Student: The target is a YtkA-like domain-containing protein from Herpetosiphon, possibly just one domain of it, and the binder is a 79-residue minibinder.

Target: MLQAHLEQTPNTLGQHAIIITIQDNGAPLTTPAVQLETTMSHAGMASQMIPMESLGDGRYTANLNIDMLGEWVFIVHVPDPTGATSARQKTLPAFNIQ

Starting binder: MNLENLTKEEVVDEVEEIRAEFAKAGNPELYRYALIFIVRIQRLPLSPKELAKFFKAFLKYLNDPEKMERFLKKLKEMQ

Predicted starting complex, target first:
Amino acid sequence: MLQAHLEQTPNTLGQHAIIITIQDNGAPLTTPAVQLETTMSHAGMASQMIPMESLGDGRYTANLNIDMLGEWVFIVHVPDPTGATSARQKTLPAFNIQ
Amino acid sequence: MNLENLTKEEVVDEVEEIRAEFAKAGNPELYRYALIFIVRIQRLPLSPKELAKFFKAFLKYLNDPEKMERFLKKLKEMQ
Repeated sequence: MLQAHLEQTPNTLGQHAIIITIQDNGAPLTTPAVQLETTMSHAGMASQMIPMESLGDGRYTANLNIDMLGEWVFIVHVPDPTGATSARQKTLPAFNIQ
Repeated sequence: MNLENLTKEEVVDEVEEIRAEFAKAGNPELYRYALIFIVRIQRLPLSPKELAKFFKAFLKYLNDPEKMERFLKKLKEMQ
């Protein structure tokens, strides 16, 4: 079971260093291959996929330009290291940029 | 399986798996509906019975976009 936590929730437009802590069954995630899906919660919005860099201890970072006001949604994608199954996804709580 | 025994985290995880299947099938509309359902459910304080009811409705409306859209709008209005 994946658990994910956004360390600093963005609250402004502009460039952000996004840091997400990810656990798998309570243990820090160790794979280097995490991707961040970013989107907004209104209909018709396309997602963007951004590779994340591992910082160790289950922490992952990506740079994101937040360029729209509204409700943003982040989803982490964790590939199966064996490739046998689809990536697991975890949707973080939505947040607003006002 | 009795859906009333599922926690919110378990329902969200199940819908995450369903959403991944919509991505593999190339169905962006259903992918978005599943995402929006997760976002709304995560914000609502739901009893086990209410959670099960809403999960059943989500599954039922996968084949009915108009009912799905009205259902998701209703969930947004509840938050």

Where do they meet?

Tutor: The binder's first two helices lie against target strands carrying Glu37, Val73, Ile75 and Thr91, with loops around them. Structures and binding effects alike are computed here, so however believable, they remain unmeasured. Each variant is compared with the reference, the best design so far.

Student: Take the binder's arginine 19 to methionine, leucine 35 to glutamine and valine 39 to asparagine. On the target, the arginine hydrogen-bonds to Gln89 and Thr91, it and the leucine touch Ile75, and the valine touches Val73.

Tutor: This variant is predicted to bind much more weakly, with no reliable placement. Polar groups probably suit that hydrophobic patch poorly, though no single swap can be blamed.

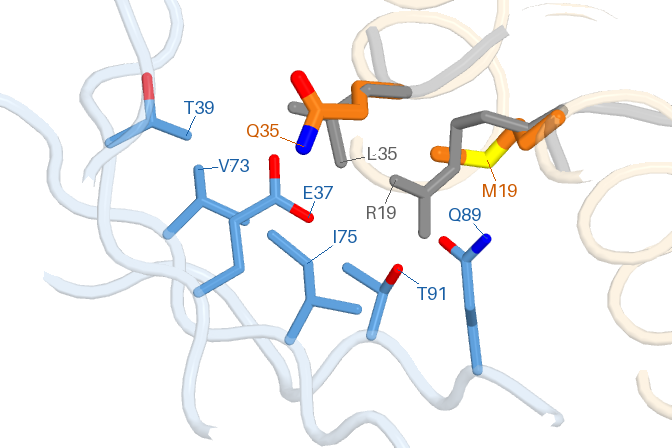
Arginine 19 to methionine and leucine 35 to glutamine, overlaid on the earlier pose near Ile75, with old side chains gray, new ones orange and target residues blue. Dashes in these pictures mark polar contacts in a single prediction; only those that persist from model to model count as bonds in the text.

Student: What about leucine 35 to glycine with arginine 40 to methionine? In helix 2, these touch the target's Ile75 and form a salt bridge with its Glu71, respectively.

Tutor: Predicted binding is far weaker, and the pose uncertain. Glycine has no side chain to pack, and methionine no charge to pair; either could matter.

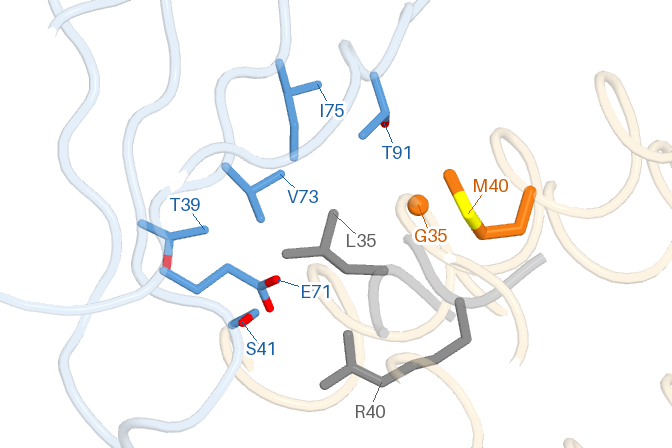
Leucine 35 to glycine and arginine 40 to methionine, near target Ile75 and Glu71.

Student: And glutamate 16 to arginine with arginine 40 to leucine? The helix 1 glutamate rests against the target's Lys90 and hydrogen-bonds to Thr91, backbone included; the arginine pairs with Glu71.

Tutor: The pair is predicted to bind much more weakly, without settling anywhere convincingly. Reversing one charge and removing another may spoil both polar contacts.

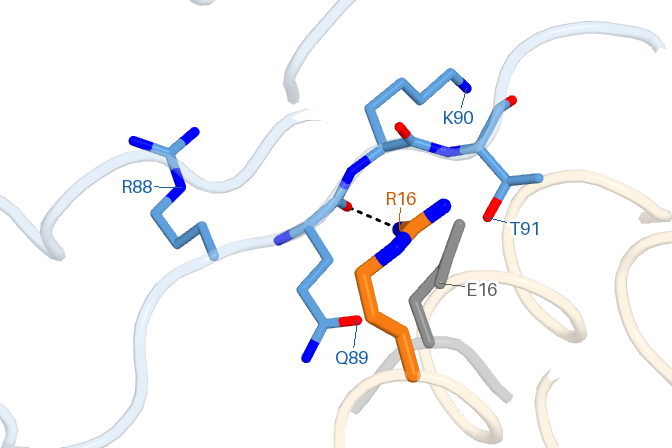
Glutamate 16 to arginine, near target Lys90 and Thr91.

Student: Tyrosine 31 to leucine and glutamine 42 to tryptophan? These helix 2 residues hydrogen-bond to the target's Glu37 and Thr91 backbone, respectively.

Tutor: Far weaker binding is expected, and no dependable pose emerges. Leucine lacks the hydroxyl, and tryptophan may be too bulky.

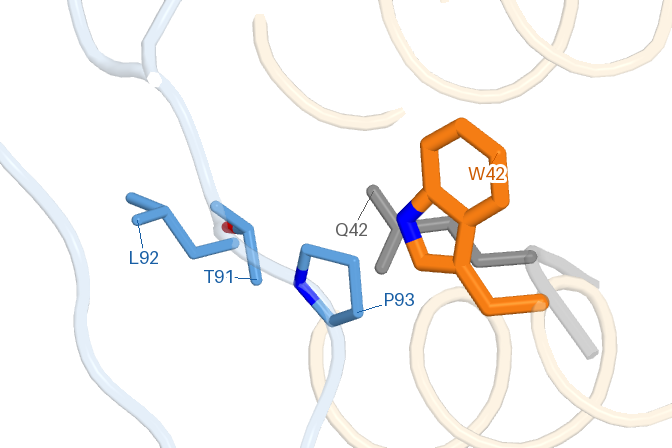
Glutamine 42 to tryptophan, near target Thr91 and Pro93.

Student: Glutamate 9 to tryptophan? It sits in helix 1, against the target's Met1.

Tutor: Predicted binding is about unchanged, so the reference stays. Tryptophan finds no lasting partner, suggesting that contact contributes little.

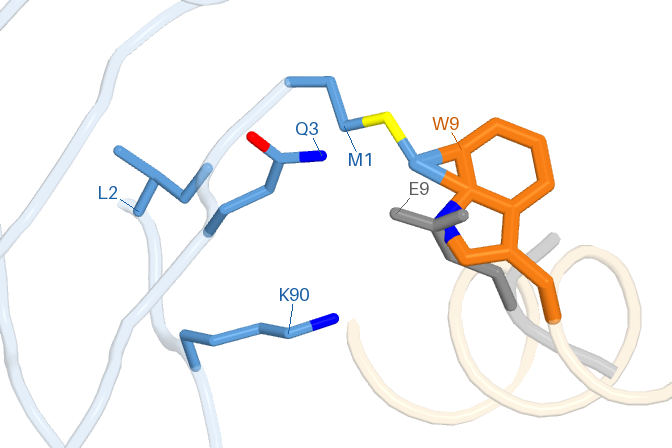
Glutamate 9 to tryptophan, near target Met1.

Student: Arginine 32 to serine with glutamine 42 to threonine? From helix 2, the arginine hydrogen-bonds to the target's Thr39 and the backbone of Met40, His42 and Met45; the glutamine reaches Thr91.

Tutor: This one is predicted to bind more weakly, and its position is doubtful. The shorter side chains probably cannot span those gaps.

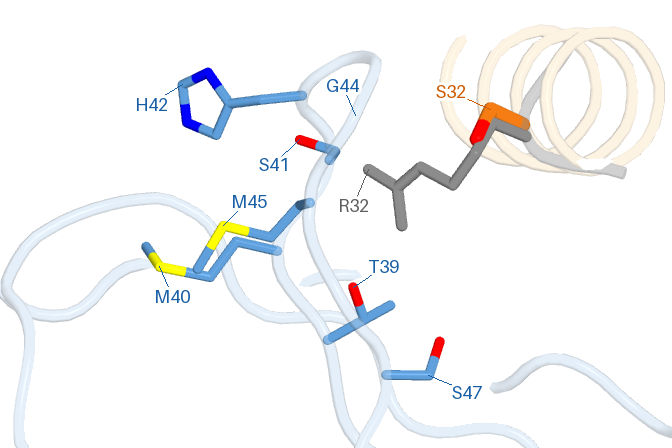
Arginine 32 to serine, near target Thr39, Met40, His42 and Met45.

Student: Threonine 7 to serine and arginine 43 to lysine? The threonine, in a loop, has no regular target contact; the helix 2 arginine packs and pairs with the target's Glu71.

Tutor: The variant is predicted to bind more tightly and becomes the reference. Lysine keeps the salt bridge and serine stays clear of the target, so the contacts don't explain the gain.

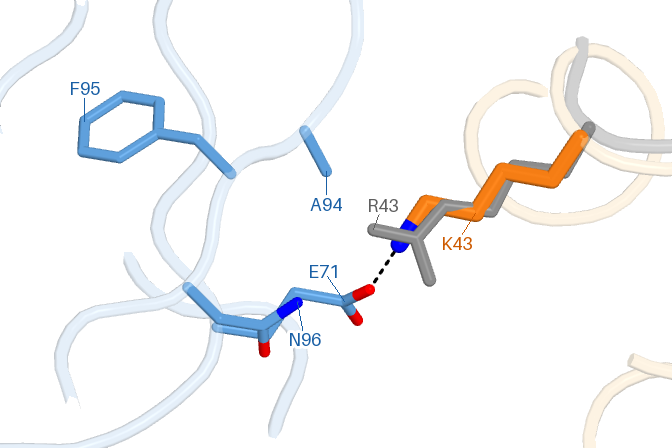
Arginine 43 to lysine, near target Glu71.

Student: Isoleucine 38 to phenylalanine with arginine 40 to tryptophan? The helix 2 isoleucine leans on the target's Thr91, while the arginine pairs with Glu71.

Tutor: Binding is predicted to be much weaker, with no trustworthy arrangement. Two large rings may crowd the interface, and a positive charge goes too.

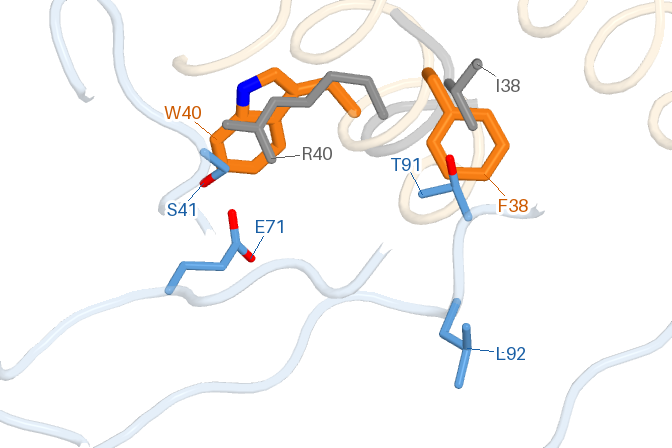
Isoleucine 38 to phenylalanine and arginine 40 to tryptophan, near target Thr91 and Glu71.

Student: Arginine 19 to methionine, alanine 23 to glycine and leucine 59 to valine? The arginine now pairs with the target's Glu37 and hydrogen-bonds to Gln89. The others, in helices 1 and 3, have no persistent target contact.

Tutor: Together they are predicted to bind more tightly, giving a new reference. Methionine packs against the target's Ile75. Binder Ala20, Leu35 and Ile36 gain contacts with target Gln89, Val73 and His42, respectively, while binder Gln42 loses its hydrogen bond. Better hydrophobic packing may help, but the credit is shared.

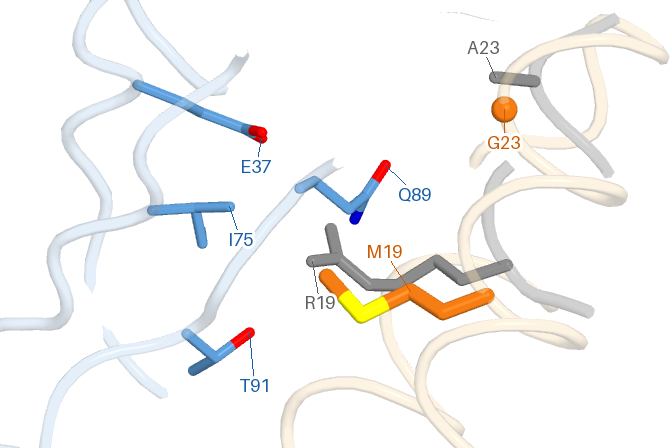
Arginine 19 to methionine and alanine 23 to glycine, with target Glu37, Ile75 and Gln89.

Student: Leucine 35 to phenylalanine and isoleucine 36 to methionine? The leucine covers the target's Val73 and Ile75; its neighbor touches Ser41 and His42.

Tutor: They are predicted to bind far more weakly. The ring additionally reaches the target's Thr39 and Ser41, but the new methionine loses contact, and binder Met19, Tyr31 and Arg32 each lose an interaction. The extra bulk may displace them.

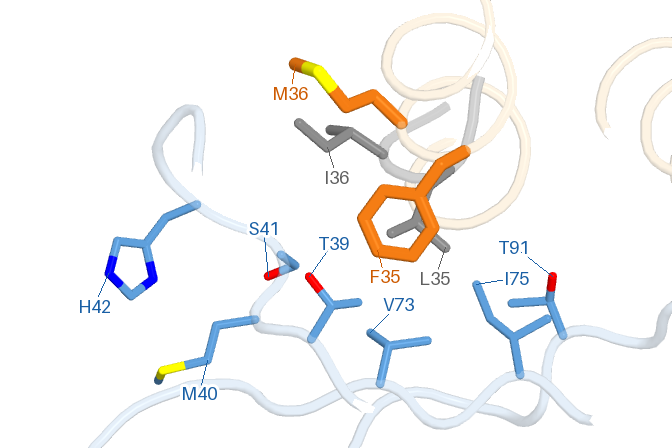
Leucine 35 to phenylalanine and isoleucine 36 to methionine, near target Ser41, Val73 and Ile75.

Student: Methionine 19 to arginine and lysine 43 to arginine, both original residues? They currently contact the target's Ile75 and Glu71, respectively.

Tutor: Weaker binding is predicted. Both arginines form salt bridges, to target Glu37 and Glu71, yet binder Tyr31, Ile36 and Val39 each lose a contact. At least one of the undone swaps seems to have helped.

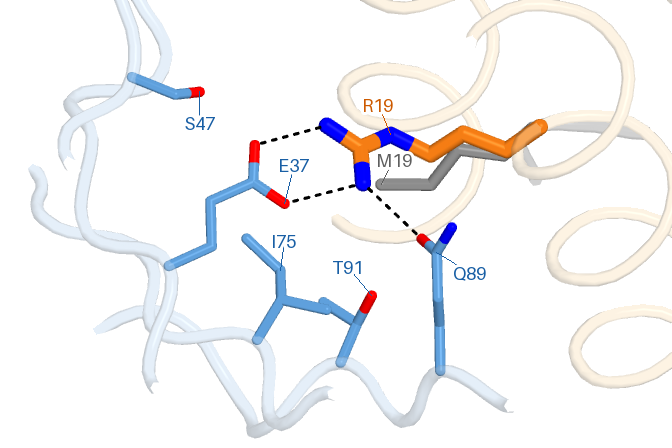
Methionine 19 to arginine, near target Glu37, Ile75 and Gln89.

Student: Glutamate 16 to glutamine, methionine 19 to phenylalanine and tyrosine 31 to glutamine? On the target, the glutamate contacts Gln89 through Thr91, the methionine Ile75, and the tyrosine Glu37 and Gln89.

Tutor: The trio is predicted to bind much more weakly, and cannot be placed with confidence. Lost charge, added bulk or lost reach could each be responsible.

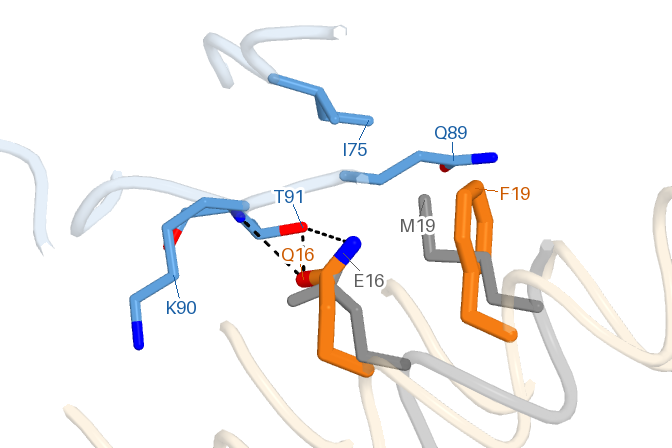
Glutamate 16 to glutamine and methionine 19 to phenylalanine, near target Ile75 and Thr91.

Student: Lysine 24 to asparagine with isoleucine 38 to valine? The helix 1 lysine grazes the target's Ser86; the isoleucine rests on Thr91.

Tutor: The prediction is weaker binding. Asparagine hydrogen-bonds to Ser86, but valine hardly reaches Thr91, and binder Val39 and Arg40 lose their contacts with target Ala94 and Glu71. Those losses apparently outweigh the new bond.

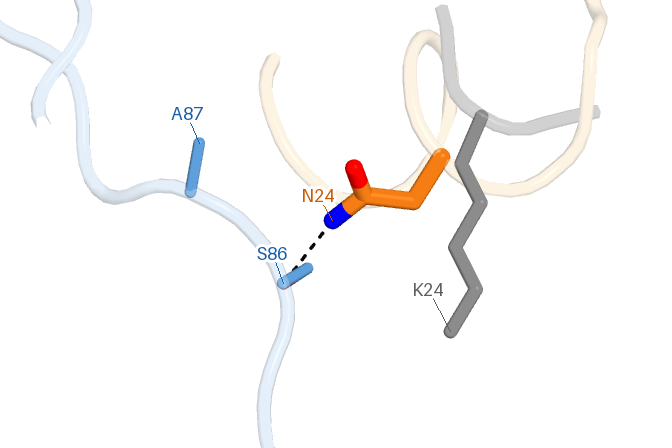
Lysine 24 to asparagine, near target Ser86.

Student: Glutamate 16 to arginine alone? The glutamate lies along the target's Gln89 and Lys90, hydrogen-bonding to Thr91.

Tutor: That is predicted to bind far more weakly, leaving no credible pose. Arginine likely cannot accept those hydrogen bonds, and brings positive charge near Lys90.

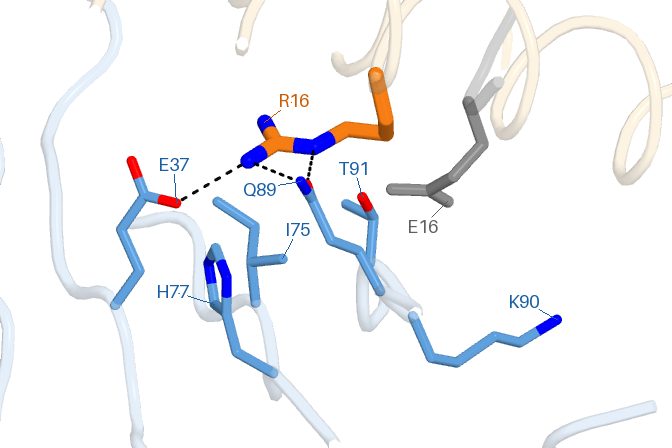
Glutamate 16 to arginine, near target Gln89, Lys90 and Thr91.

Student: Leucine 35 to phenylalanine by itself, where leucine meets the target's Val73 and Ile75?

Tutor: Much weaker binding is predicted, with the placement unresolved. The spot seems to need more than hydrophobicity: a rigid ring probably doesn't fit.

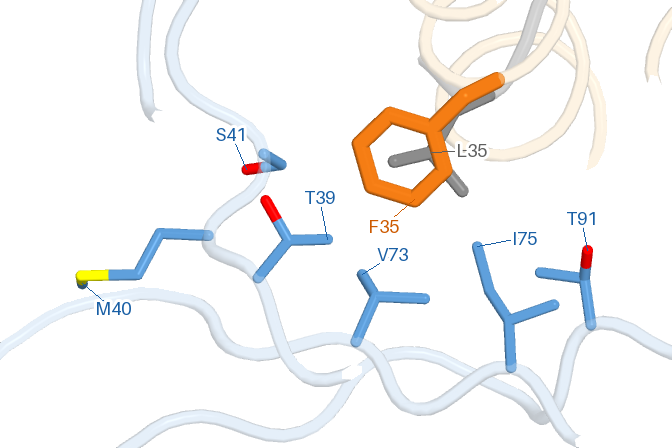
Leucine 35 to phenylalanine, near target Val73 and Ile75.

Student: Glutamate 16 to isoleucine, at that same hydrogen-bonding contact with the target's Thr91?

Tutor: It is predicted to bind more weakly. Isoleucine still lies along Gln89 through Thr91 but makes no hydrogen bonds, suggesting packing alone falls short.

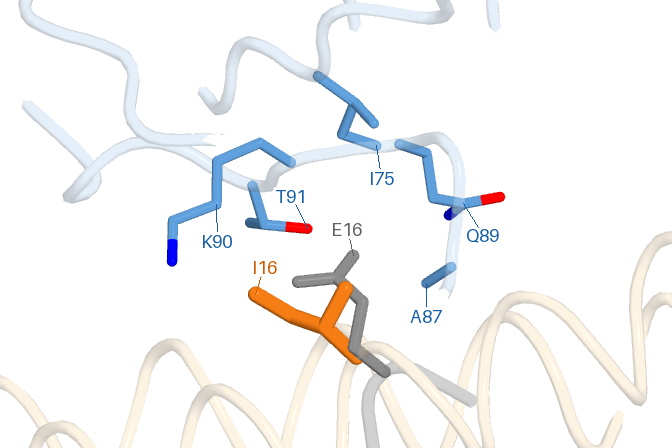
Glutamate 16 to isoleucine, near target Gln89, Lys90 and Thr91.

Student: And glutamate 16 to aspartate, facing the same three target residues?

Tutor: This is predicted to bind more tightly and takes over as the reference. Aspartate keeps the packing and both hydrogen bonds, although binder Met19, Arg32 and Ile36 each shed a contact. A shorter acid may hold Thr91 with less flexibility to give up, but the contacts don't establish that.

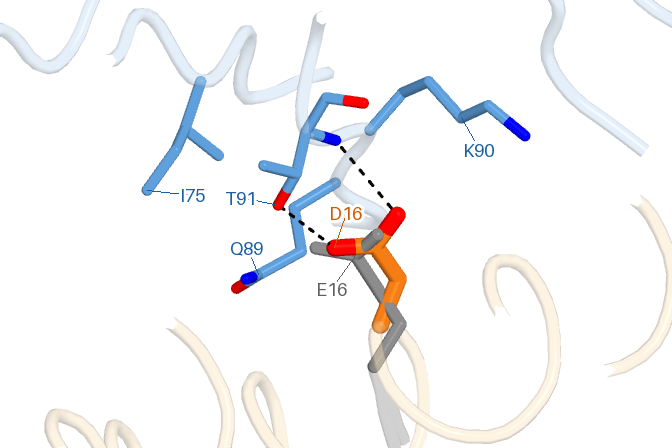
Glutamate 16 to aspartate, near target Gln89, Lys90 and Thr91.

Student: Glutamate 9 to glutamine, lysine 24 to phenylalanine and leucine 35 to glutamine? The first two just brush the target's Gln3 and Ser86; the leucine covers Val73 and Ile75.

Tutor: These are predicted to bind much more weakly. Binder Gln9 skims the target's Lys90, and Phe24 finds no stable partner. Binder Gln35 hydrogen-bonds to Glu37 and retains Ile75 but leaves Val73. That lost hydrophobic cover is a plausible cause, though not isolated.

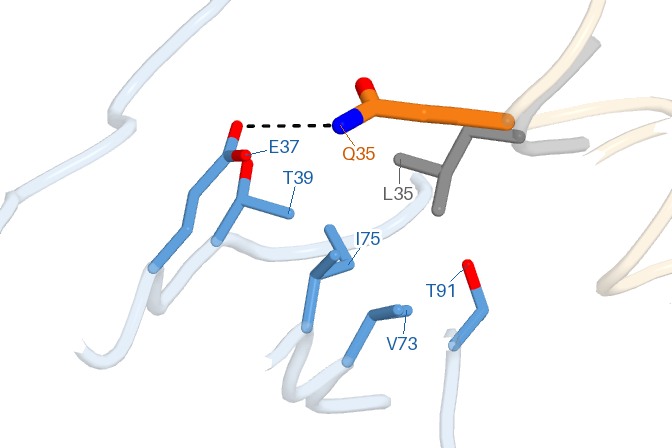
Leucine 35 to glutamine, near target Glu37, Val73 and Ile75.

Student: Which design is best overall?

Tutor: The aspartate variant, predicted to bind much more tightly than the start, with a confidently modelled interface. It carries Ser7, Asp16, Met19, Gly23, Lys43 and Val59.

Final binder: MNLENLSKEEVVDEVDEIMAEFGKAGNPELYRYALIFIVRIQKLPLSPKELAKFFKAFVKYLNDPEKMERFLKKLKEMQ

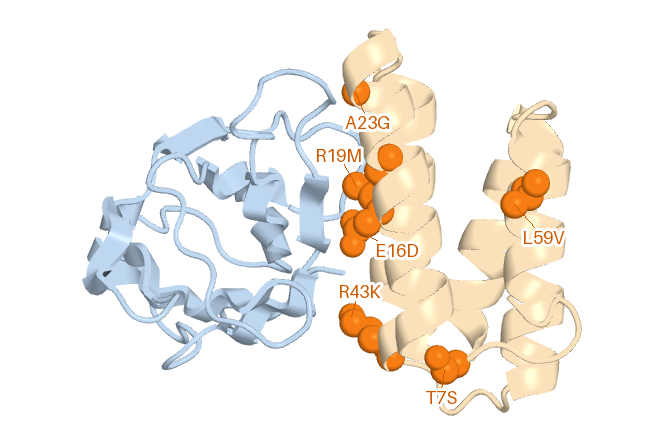
The final complex, with the target pale blue, the binder pale orange and changed side chains as orange spheres.

Student: So what does this target want?

Tutor: The predictions favor an acid at binder position 16, preferably aspartate, hydrogen-bonding to the target's Thr91, and leucine at 35 over its Val73 and Ile75. Single swaps support both.

Less directly, they favor keeping the binder's aliphatic Ile38 and Val39 against target Thr91 and Val73, and its long hydrogen-bond donors Tyr31 and Arg32 reaching Glu37 and the Thr39 to His42 stretch. Binder Asp13 and Lys43 supply salt bridges to target Lys90 and Glu71, though position 13 is untested.

They argue against arginine or isoleucine at binder position 16 and phenylalanine at 35. Polar residues or glycine at 35 and uncharged ones at 40 also fare poorly, though only ever alongside other swaps.